The target is the biofilm growth-associated repressor, and the binder is an antibody Fv with a heavy chain (HC) and a light chain (LC). The site spans a partly nonpolar helical surface, an acidic loop and neighbouring strands that carry arginines.

Target sequence: MVNEMRDDTRPHMTREDMEKRANEVANLLKTLSHPVRLMLVCTLVEGEFSVGELEQQIGIGQPTLSQQLGVLRESGIVETRRNIKQIFYRLTEAKAAQLVNALYTIFCAQEKQA

Starting design: VH: QVQLQQSGPRLVRPSQTLSLTCAISGDSISDDLNFWSWIRQSPSRGLEWLGRTFLLLLGKNDYAVSVKSRITVNPDTSRNQFTLQLNSVTPEDTALYYCARSNRFPYDNTFDYWGQGTLVTVSS VL: QSALTQPASVSGSPGQSITISCTGTSSDGGDLRFVSWYQQHPDKAPKVLLYDDSERPSGVSSRFSGSKSGNTASLTISGLQAEDQADYHCSSRVPGLVAVFGGGTKLTVL

Predicted complex (target, then binder):
Amino acid sequence: MVNEMRDDTRPHMTREDMEKRANEVANLLKTLSHPVRLMLVCTLVEGEFSVGELEQQIGIGQPTLSQQLGVLRESGIVETRRNIKQIFYRLTEAKAAQLVNALYTIFCAQEKQA
Amino acid sequence: QVQLQQSGPRLVRPSQTLSLTCAISGDSISDDLNFWSWIRQSPSRGLEWLGRTFLLLLGKNDYAVSVKSRITVNPDTSRNQFTLQLNSVTPEDTALYYCARSNRFPYDNTFDYWGQGTLVTVSS
Amino acid sequence: QSALTQPASVSGSPGQSITISCTGTSSDGGDLRFVSWYQQHPDKAPKVLLYDDSERPSGVSSRFSGSKSGNTASLTISGLQAEDQADYHCSSRVPGLVAVFGGGTKLTVL
Repeated sequence: MVNEMRDDTRPHMTREDMEKRANEVANLLKTLSHPVRLMLVCTLVEGEFSVGELEQQIGIGQPTLSQQLGVLRESGIVETRRNIKQIFYRLTEAKAAQLVNALYTIFCAQEKQA
Repeated sequence: QVQLQQSGPRLVRPSQTLSLTCAISGDSISDDLNFWSWIRQSPSRGLEWLGRTFLLLLGKNDYAVSVKSRITVNPDTSRNQFTLQLNSVTPEDTALYYCARSNRFPYDNTFDYWGQGTLVTVSS
Repeated sequence: QSALTQPASVSGSPGQSITISCTGTSSDGGDLRFVSWYQQHPDKAPKVLLYDDSERPSGVSSRFSGSKSGNTASLTISGLQAEDQADYHCSSRVPGLVAVFGGGTKLTVL
């Protein structure tokens, strides 16, 4: 017999599951809590970029650019790969893109109004 | 089971606007992870990417330099579709037109689902 | 001038291995970015075979493999079968474009 009458529509999670998810979100937010890193992740939402392309897109030069990319890489938000003599950065997972999109929508939607 | 279904006229006169629609099922154009592109194919130029729409970060369109002055790609979230408009067409725009999805993960503009194709002839 | 160069045609017999090349131009510093490969049967849309030079999507046979060296990517089809007869396209990205395609290679299975 299936009980179709439920009085709570939110997913049921254990306390341990809720704590794990909160830690994951908190770590991601901490990593994004820098203006240059936010700009880098926003740019990387659009795809994979070389270091030179990132510098052109956001207008931040060395050594700051490499330092902030290093923080993102150590946190696991971005990864690198080599193509011949260039190094390219890309996001490692969808959650970072989704979070940055939500933040952009909240803070920048009014600027897109007529 | 993502499917892209194309529609639009197959004959367009020179100087007019070519308009095509790509309807999406099994996925949502409102999902913030994918790019939605138009690609065309002709015997003389092979496959040619024309442009895309991308809904993240309040939307962005990218267009190939060769058509940038004439092209518009528009999402329509209420109908779960996106459109191509190519203005001022000439016979050189005669081609088989495809819509395609590119998967945001994994990266690098890989087109994993394609529409059935629409052969558009530009002729007087 | 195509940004990516492929041979117009290749042929092979059932059971053999064949390789299709895809070479970038020097307009992007001579560096071919990560390559995708598509198979296209007559009157059908392209279907992705490989991405990121050598990665196979789920459901693509391990008979299809890819590699890249310098400015040239290669698609290798081992154990050639009649159903492999199709057009094959490579694609990559260059600065200022989201995707660039090679001219395509017609594979004939003898």

All structures and outcomes here come from computational prediction, and none has been measured in an experiment. Residues are numbered sequentially along each chain, not by an antibody scheme, and those without an HC or LC label belong to the target. Each variant is compared with the working design, the best found up to that point.

With HC phenylalanine 35 to lysine introduced, the predicted affinity for the target holds steady. In CDR-H1, the ring rests against Glu46, whereas the lysine hydrogen bonds to that residue's backbone. One contact apparently substitutes for the other, and the phenylalanine stays.

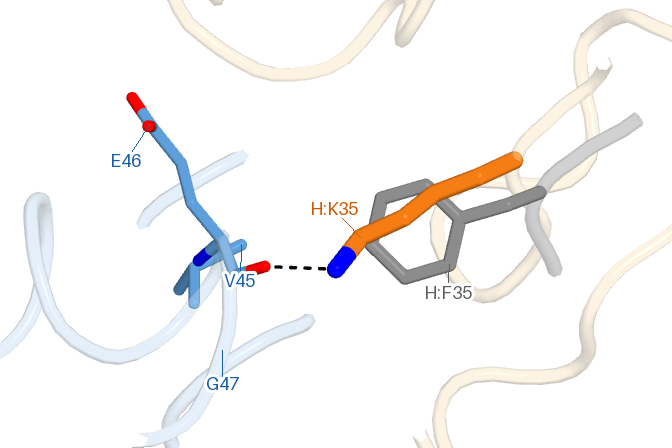
HC phenylalanine 35 to lysine, with the old side chain gray, the new one orange, and target Val45, Glu46 and Gly47 blue. Only one of the repeated predictions is pictured each time, with dashes for its possible hydrogen bonds; some don't hold up in repeat predictions, and the text doesn't count them.

With HC arginine 52 to lysine and LC arginine 33 to lysine, the binder is predicted to bind far less tightly. HC Arg52 in CDR-H2 only grazes Glu46, while LC Arg33 in CDR-L1 forms a salt bridge with Glu53 and lies against Phe88. The variant cannot be placed reliably on the target. Since charge is preserved, arginine's reach or flat guanidinium group may matter at either position or both.

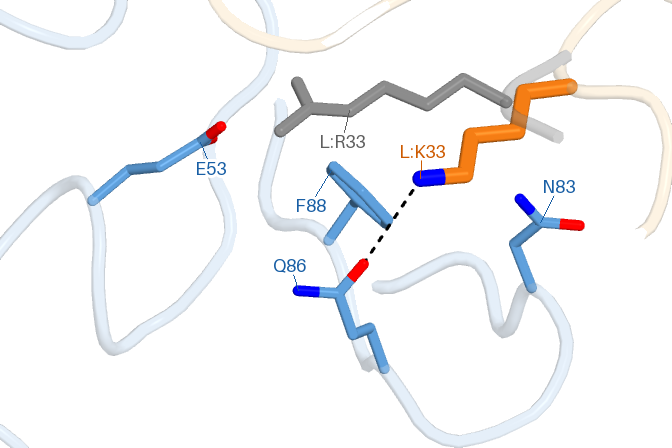
LC arginine 33 to lysine, beside target Glu53, Asn83, Gln86 and Phe88.

With HC lysine 60 to arginine, the modelled hold on the target tightens. This CDR-H2 position keeps its salt bridge to Glu46, and elsewhere HC Phe105 gains contact with Ala97. A guanidinium group may pair with the carboxylate in a better geometry than an amine does. The mutation enters the working design.

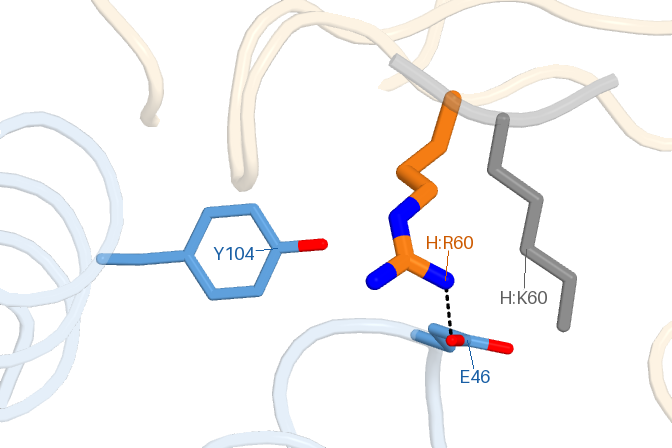
HC lysine 60 to arginine, beside target Glu46 and Tyr104.

With HC leucine 58 to proline and LC leucine 97 to alanine introduced, the computed affinity falls. HC Leu58 in CDR-H2 covers target Tyr104, Thr105, Cys108 and Ala109. Proline gives up this patch, and neighbouring HC Leu57 loses its backbone hydrogen bond to Asn101. LC position 97 in CDR-L3 makes no lasting contact either way, so the proline is the likelier cause, though it is not tested alone.

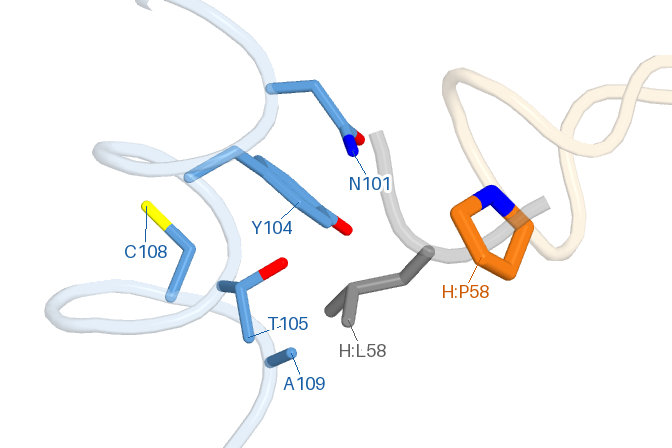
HC leucine 58 to proline, beside target Asn101, Tyr104, Thr105 and Cys108.

With LC aspartate 52 to asparagine, the binder is expected to bind less tightly. The CDR-L2 aspartate forms a salt bridge with Arg81, which becomes a hydrogen bond with the neutral amide. The side chains are nearly the same size, suggesting that negative charge is what helps beside this basic strand.

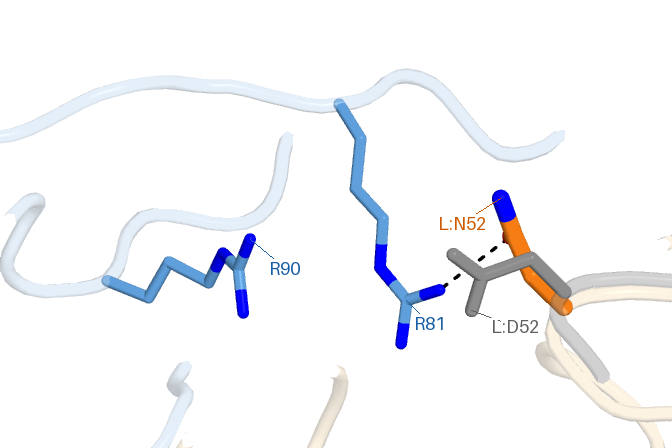
LC aspartate 52 to asparagine, beside target Arg81 and Arg90.

With HC arginine 104 to tyrosine and HC tyrosine 107 to arginine, both in CDR-H3, the predicted hold tightens. Where HC Arg104 merely leans on Val45, the tyrosine nestles among Leu44, Val45, Gly47, Arg90 and Leu91. It hydrogen bonds to the backbones of Leu44, Gly47 and Leu91 and makes a backbone hydrogen bond with Arg90. HC Arg107 trades packing on Gly47 and Glu48, and a backbone bond to Arg90, for a salt bridge with Glu48, although it sits near the positive Arg81 and Arg90. HC Pro106 now takes up a backbone bond to Arg90. The individual contributions are not separated, and both mutations are carried forward.

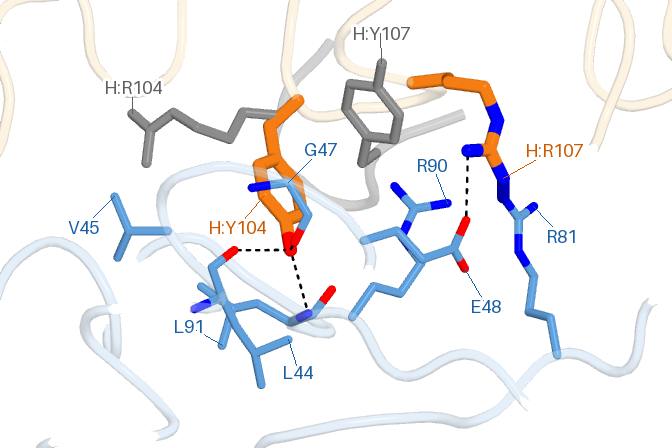
HC arginine 104 to tyrosine and HC tyrosine 107 to arginine, among target Leu44, Gly47, Glu48, Arg90 and Leu91.

With HC leucine 56 to tyrosine and LC phenylalanine 34 to proline introduced, the predicted affinity rises. In CDR-H2, the leucine touches Val45 and Asn101, whereas the tyrosine lies along Ala97, Gln98 and Asn101, a partly polar helical face that plausibly suits a ring with a hydroxyl. In CDR-L1, proline retains the contact with Arg81 but not those with Asn83 and Phe88. Either mutation could supply the gain, and both join the working design.

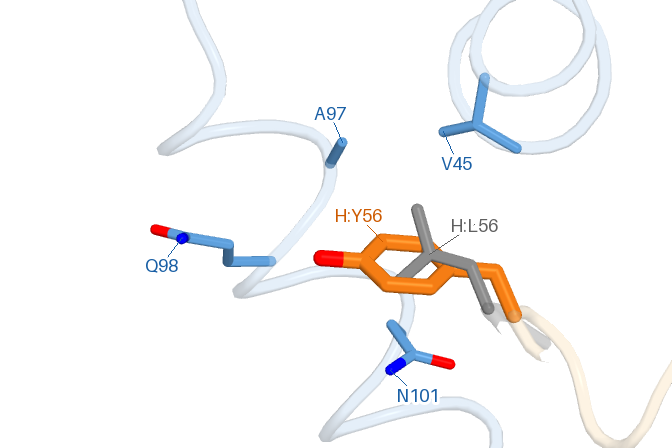
HC leucine 56 to tyrosine, beside target Val45, Ala97, Gln98 and Asn101.

With HC tyrosine 104 to isoleucine and LC proline 34 back to phenylalanine, the binder is predicted to bind far less tightly. Isoleucine touches only Val45, and the tyrosine's hydrogen bond network disappears. The restored LC ring regains Asn83 and Phe88 and also meets Glu48, but these contacts apparently cannot compensate.

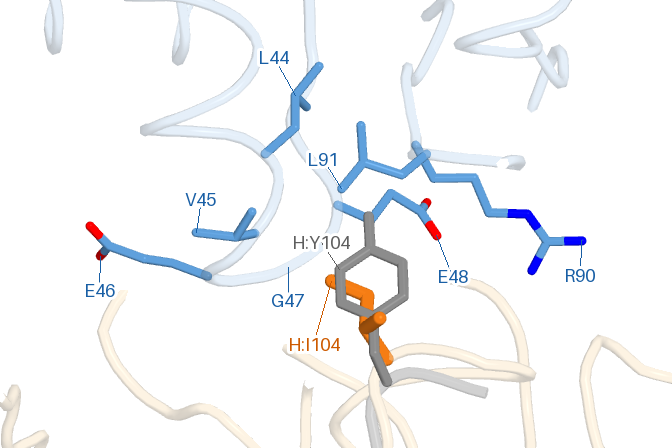
HC tyrosine 104 to isoleucine, among target Leu44, Val45, Gly47, Arg90 and Leu91.

With LC aspartate 31 to asparagine, the modelled hold is essentially unchanged. Either side chain at this CDR-L1 position rests against Asn83. That partner is neutral, which may explain why removing the charge matters less here than at LC position 52. The working design keeps the aspartate.

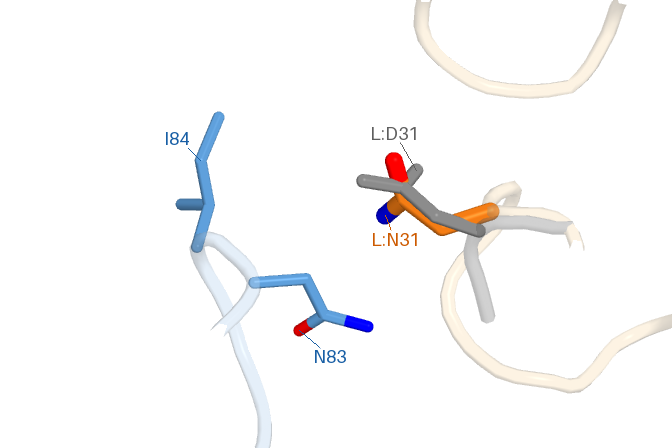
LC aspartate 31 to asparagine, beside target Asn83 and Ile84.

With HC phenylalanine 105 to methionine introduced, the computed affinity falls. The CDR-H3 ring spreads over Leu91, Thr92, Glu93 and Ala94, while methionine reaches only Leu91 and Thr92. Both are hydrophobic, so the broad, rigid face of the ring probably makes the difference.

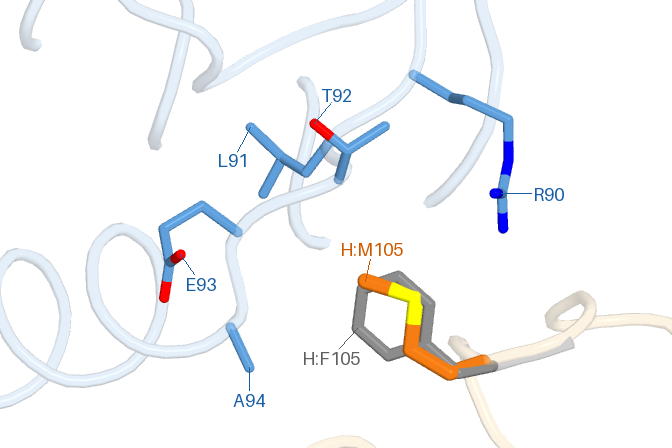
HC phenylalanine 105 to methionine, along target Arg90 through Ala94.

With HC tyrosine 104 to valine, the binder is expected to bind less tightly. Valine contacts only Val45, lacking both the length and the hydroxyl to engage the surrounding backbone as tyrosine does. Nearby, HC Arg52 loses a hydrogen bond to the Glu46 backbone and HC Leu57 slips off Val45. Made alone, this mutation isolates the tyrosine's value in the predictions.

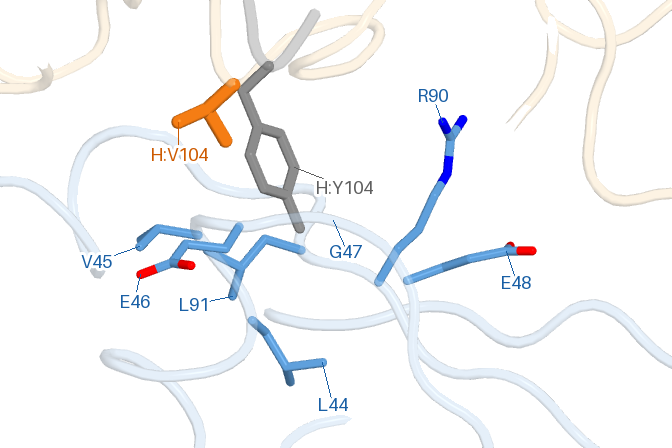
HC tyrosine 104 to valine, among target Leu44, Val45, Gly47, Arg90 and Leu91.

With HC tyrosine 56 to proline and HC tyrosine 104 back to arginine, the predicted hold loosens greatly. The variant removes the ring lying along Ala97, Gln98 and Asn101 together with the ring between Leu44 and Leu91, and proline may also distort CDR-H2. No dependable bound structure emerges, so there are no new contacts with which to test these explanations.

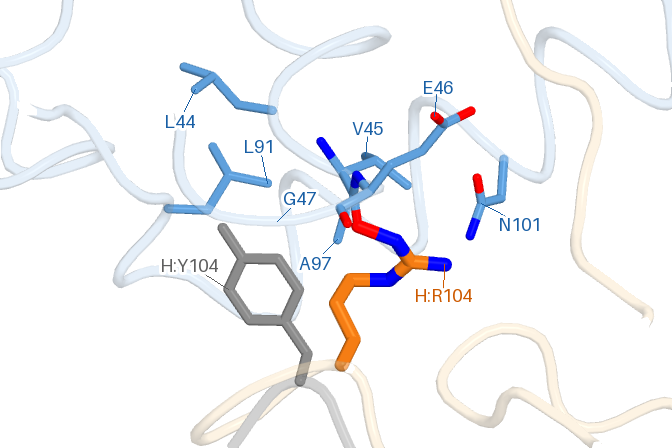
HC tyrosine 104 to arginine, among target Leu44, Val45, Gly47 and Leu91.

With HC tyrosine 56 to tryptophan and HC phenylalanine 105 to leucine introduced, the predicted affinity falls sharply. Tryptophan touches Val45 and Asn101 but leaves Ala97 and Gln98, and leucine keeps only Ala94 of the phenylalanine's patch. HC Leu33 also comes away from Ala94 and Ala97. Packing seems to fail along this whole stretch, though neither mutation can be blamed alone.

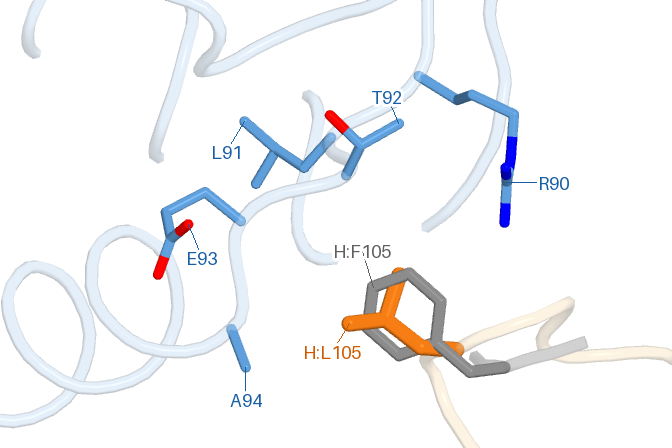
HC phenylalanine 105 to leucine, along target Arg90 through Ala94.

With HC leucine 58 to aspartate and LC proline 34 to tryptophan, the binder is computed to bind less tightly. Aspartate stays against target Tyr104 and gains a salt bridge to Lys112, but loses Thr105, Cys108 and Ala109. HC Arg60 also loses a hydrogen bond to target Tyr104. The tryptophan extends the LC contact from Arg81 to Glu48, Asn83 and Phe88. Placing a carboxylate on a largely nonpolar patch may cost more than these additions return.

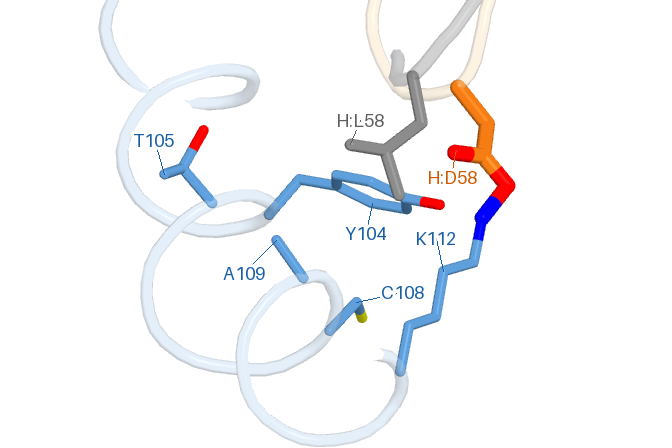
HC leucine 58 to aspartate, beside target Tyr104, Cys108, Ala109 and Lys112.

With HC proline 106 to glutamate and HC arginine 107 back to tyrosine, the modelled hold loosens. The proline's backbone hydrogen bond to Arg90 and the arginine's salt bridge to Glu48 both vanish, and neither replacement settles against the target. The proline may help by holding CDR-H3 in shape, but its role is not separated from the arginine's.

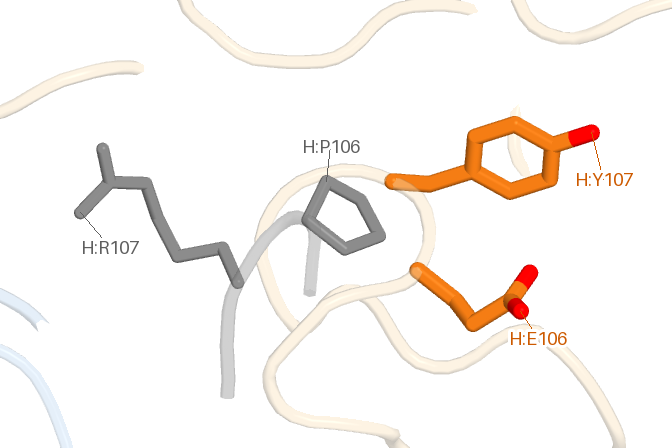
HC proline 106 to glutamate and HC arginine 107 to tyrosine, with the earlier binder superimposed on the new pose.

The best design overall combines HC lysine 60 to arginine, HC arginine 104 to tyrosine, HC tyrosine 107 to arginine, HC leucine 56 to tyrosine and LC phenylalanine 34 to proline. It is predicted to bind far more tightly than the starting design, and its interface is modelled with confidence.

Final design: VH: QVQLQQSGPRLVRPSQTLSLTCAISGDSISDDLNFWSWIRQSPSRGLEWLGRTFLYLLGRNDYAVSVKSRITVNPDTSRNQFTLQLNSVTPEDTALYYCARSNYFPRDNTFDYWGQGTLVTVSS VL: QSALTQPASVSGSPGQSITISCTGTSSDGGDLRPVSWYQQHPDKAPKVLLYDDSERPSGVSSRFSGSKSGNTASLTISGLQAEDQADYHCSSRVPGLVAVFGGGTKLTVL

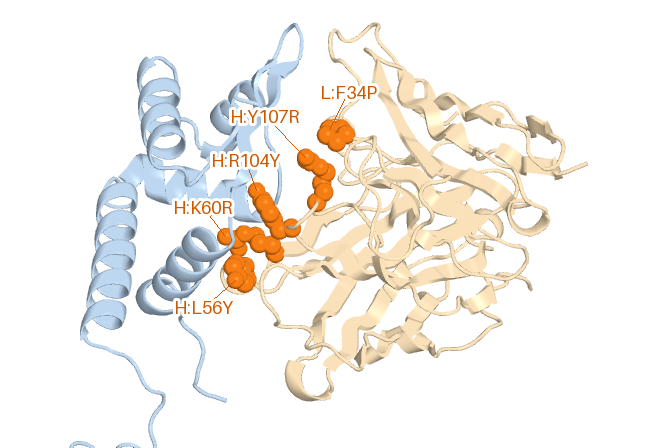
The final complex, with the target pale blue, the binder pale orange and the side chains that differ from the start as orange spheres.

Against this target, the predictions favor an interface carried mainly by CDR-H3 and CDR-H2. In CDR-H3, they favor tyrosine at HC 104, where it both packs and hydrogen bonds to the target backbone, and a flat phenylalanine ring at HC 105 over Leu91 through Ala94. Beside these, HC Pro106 and HC Arg107 are favored together, engaging Arg90 and Glu48. In CDR-H2, arginine is preferred to lysine at HC 60, opposite Glu46. Tyrosine at HC 56 and nonpolar leucine at HC 58 appear to suit the helical surface, although that evidence comes from paired mutations. Between them, HC Leu57 packs against the helices but is never varied.

On the LC, the predictions favor a negative charge at position 52, though its salt bridge to Arg81 does not persist in the final model. LC 31 accepts an acid or an amide, and variants with a large ring at LC 34 gain contacts without an overall benefit. The changes to avoid are aliphatic replacements for the CDR-H3 rings and, less certainly, proline or tryptophan at HC 56, proline or aspartate at HC 58, and lysine in place of both HC Arg52 and LC Arg33.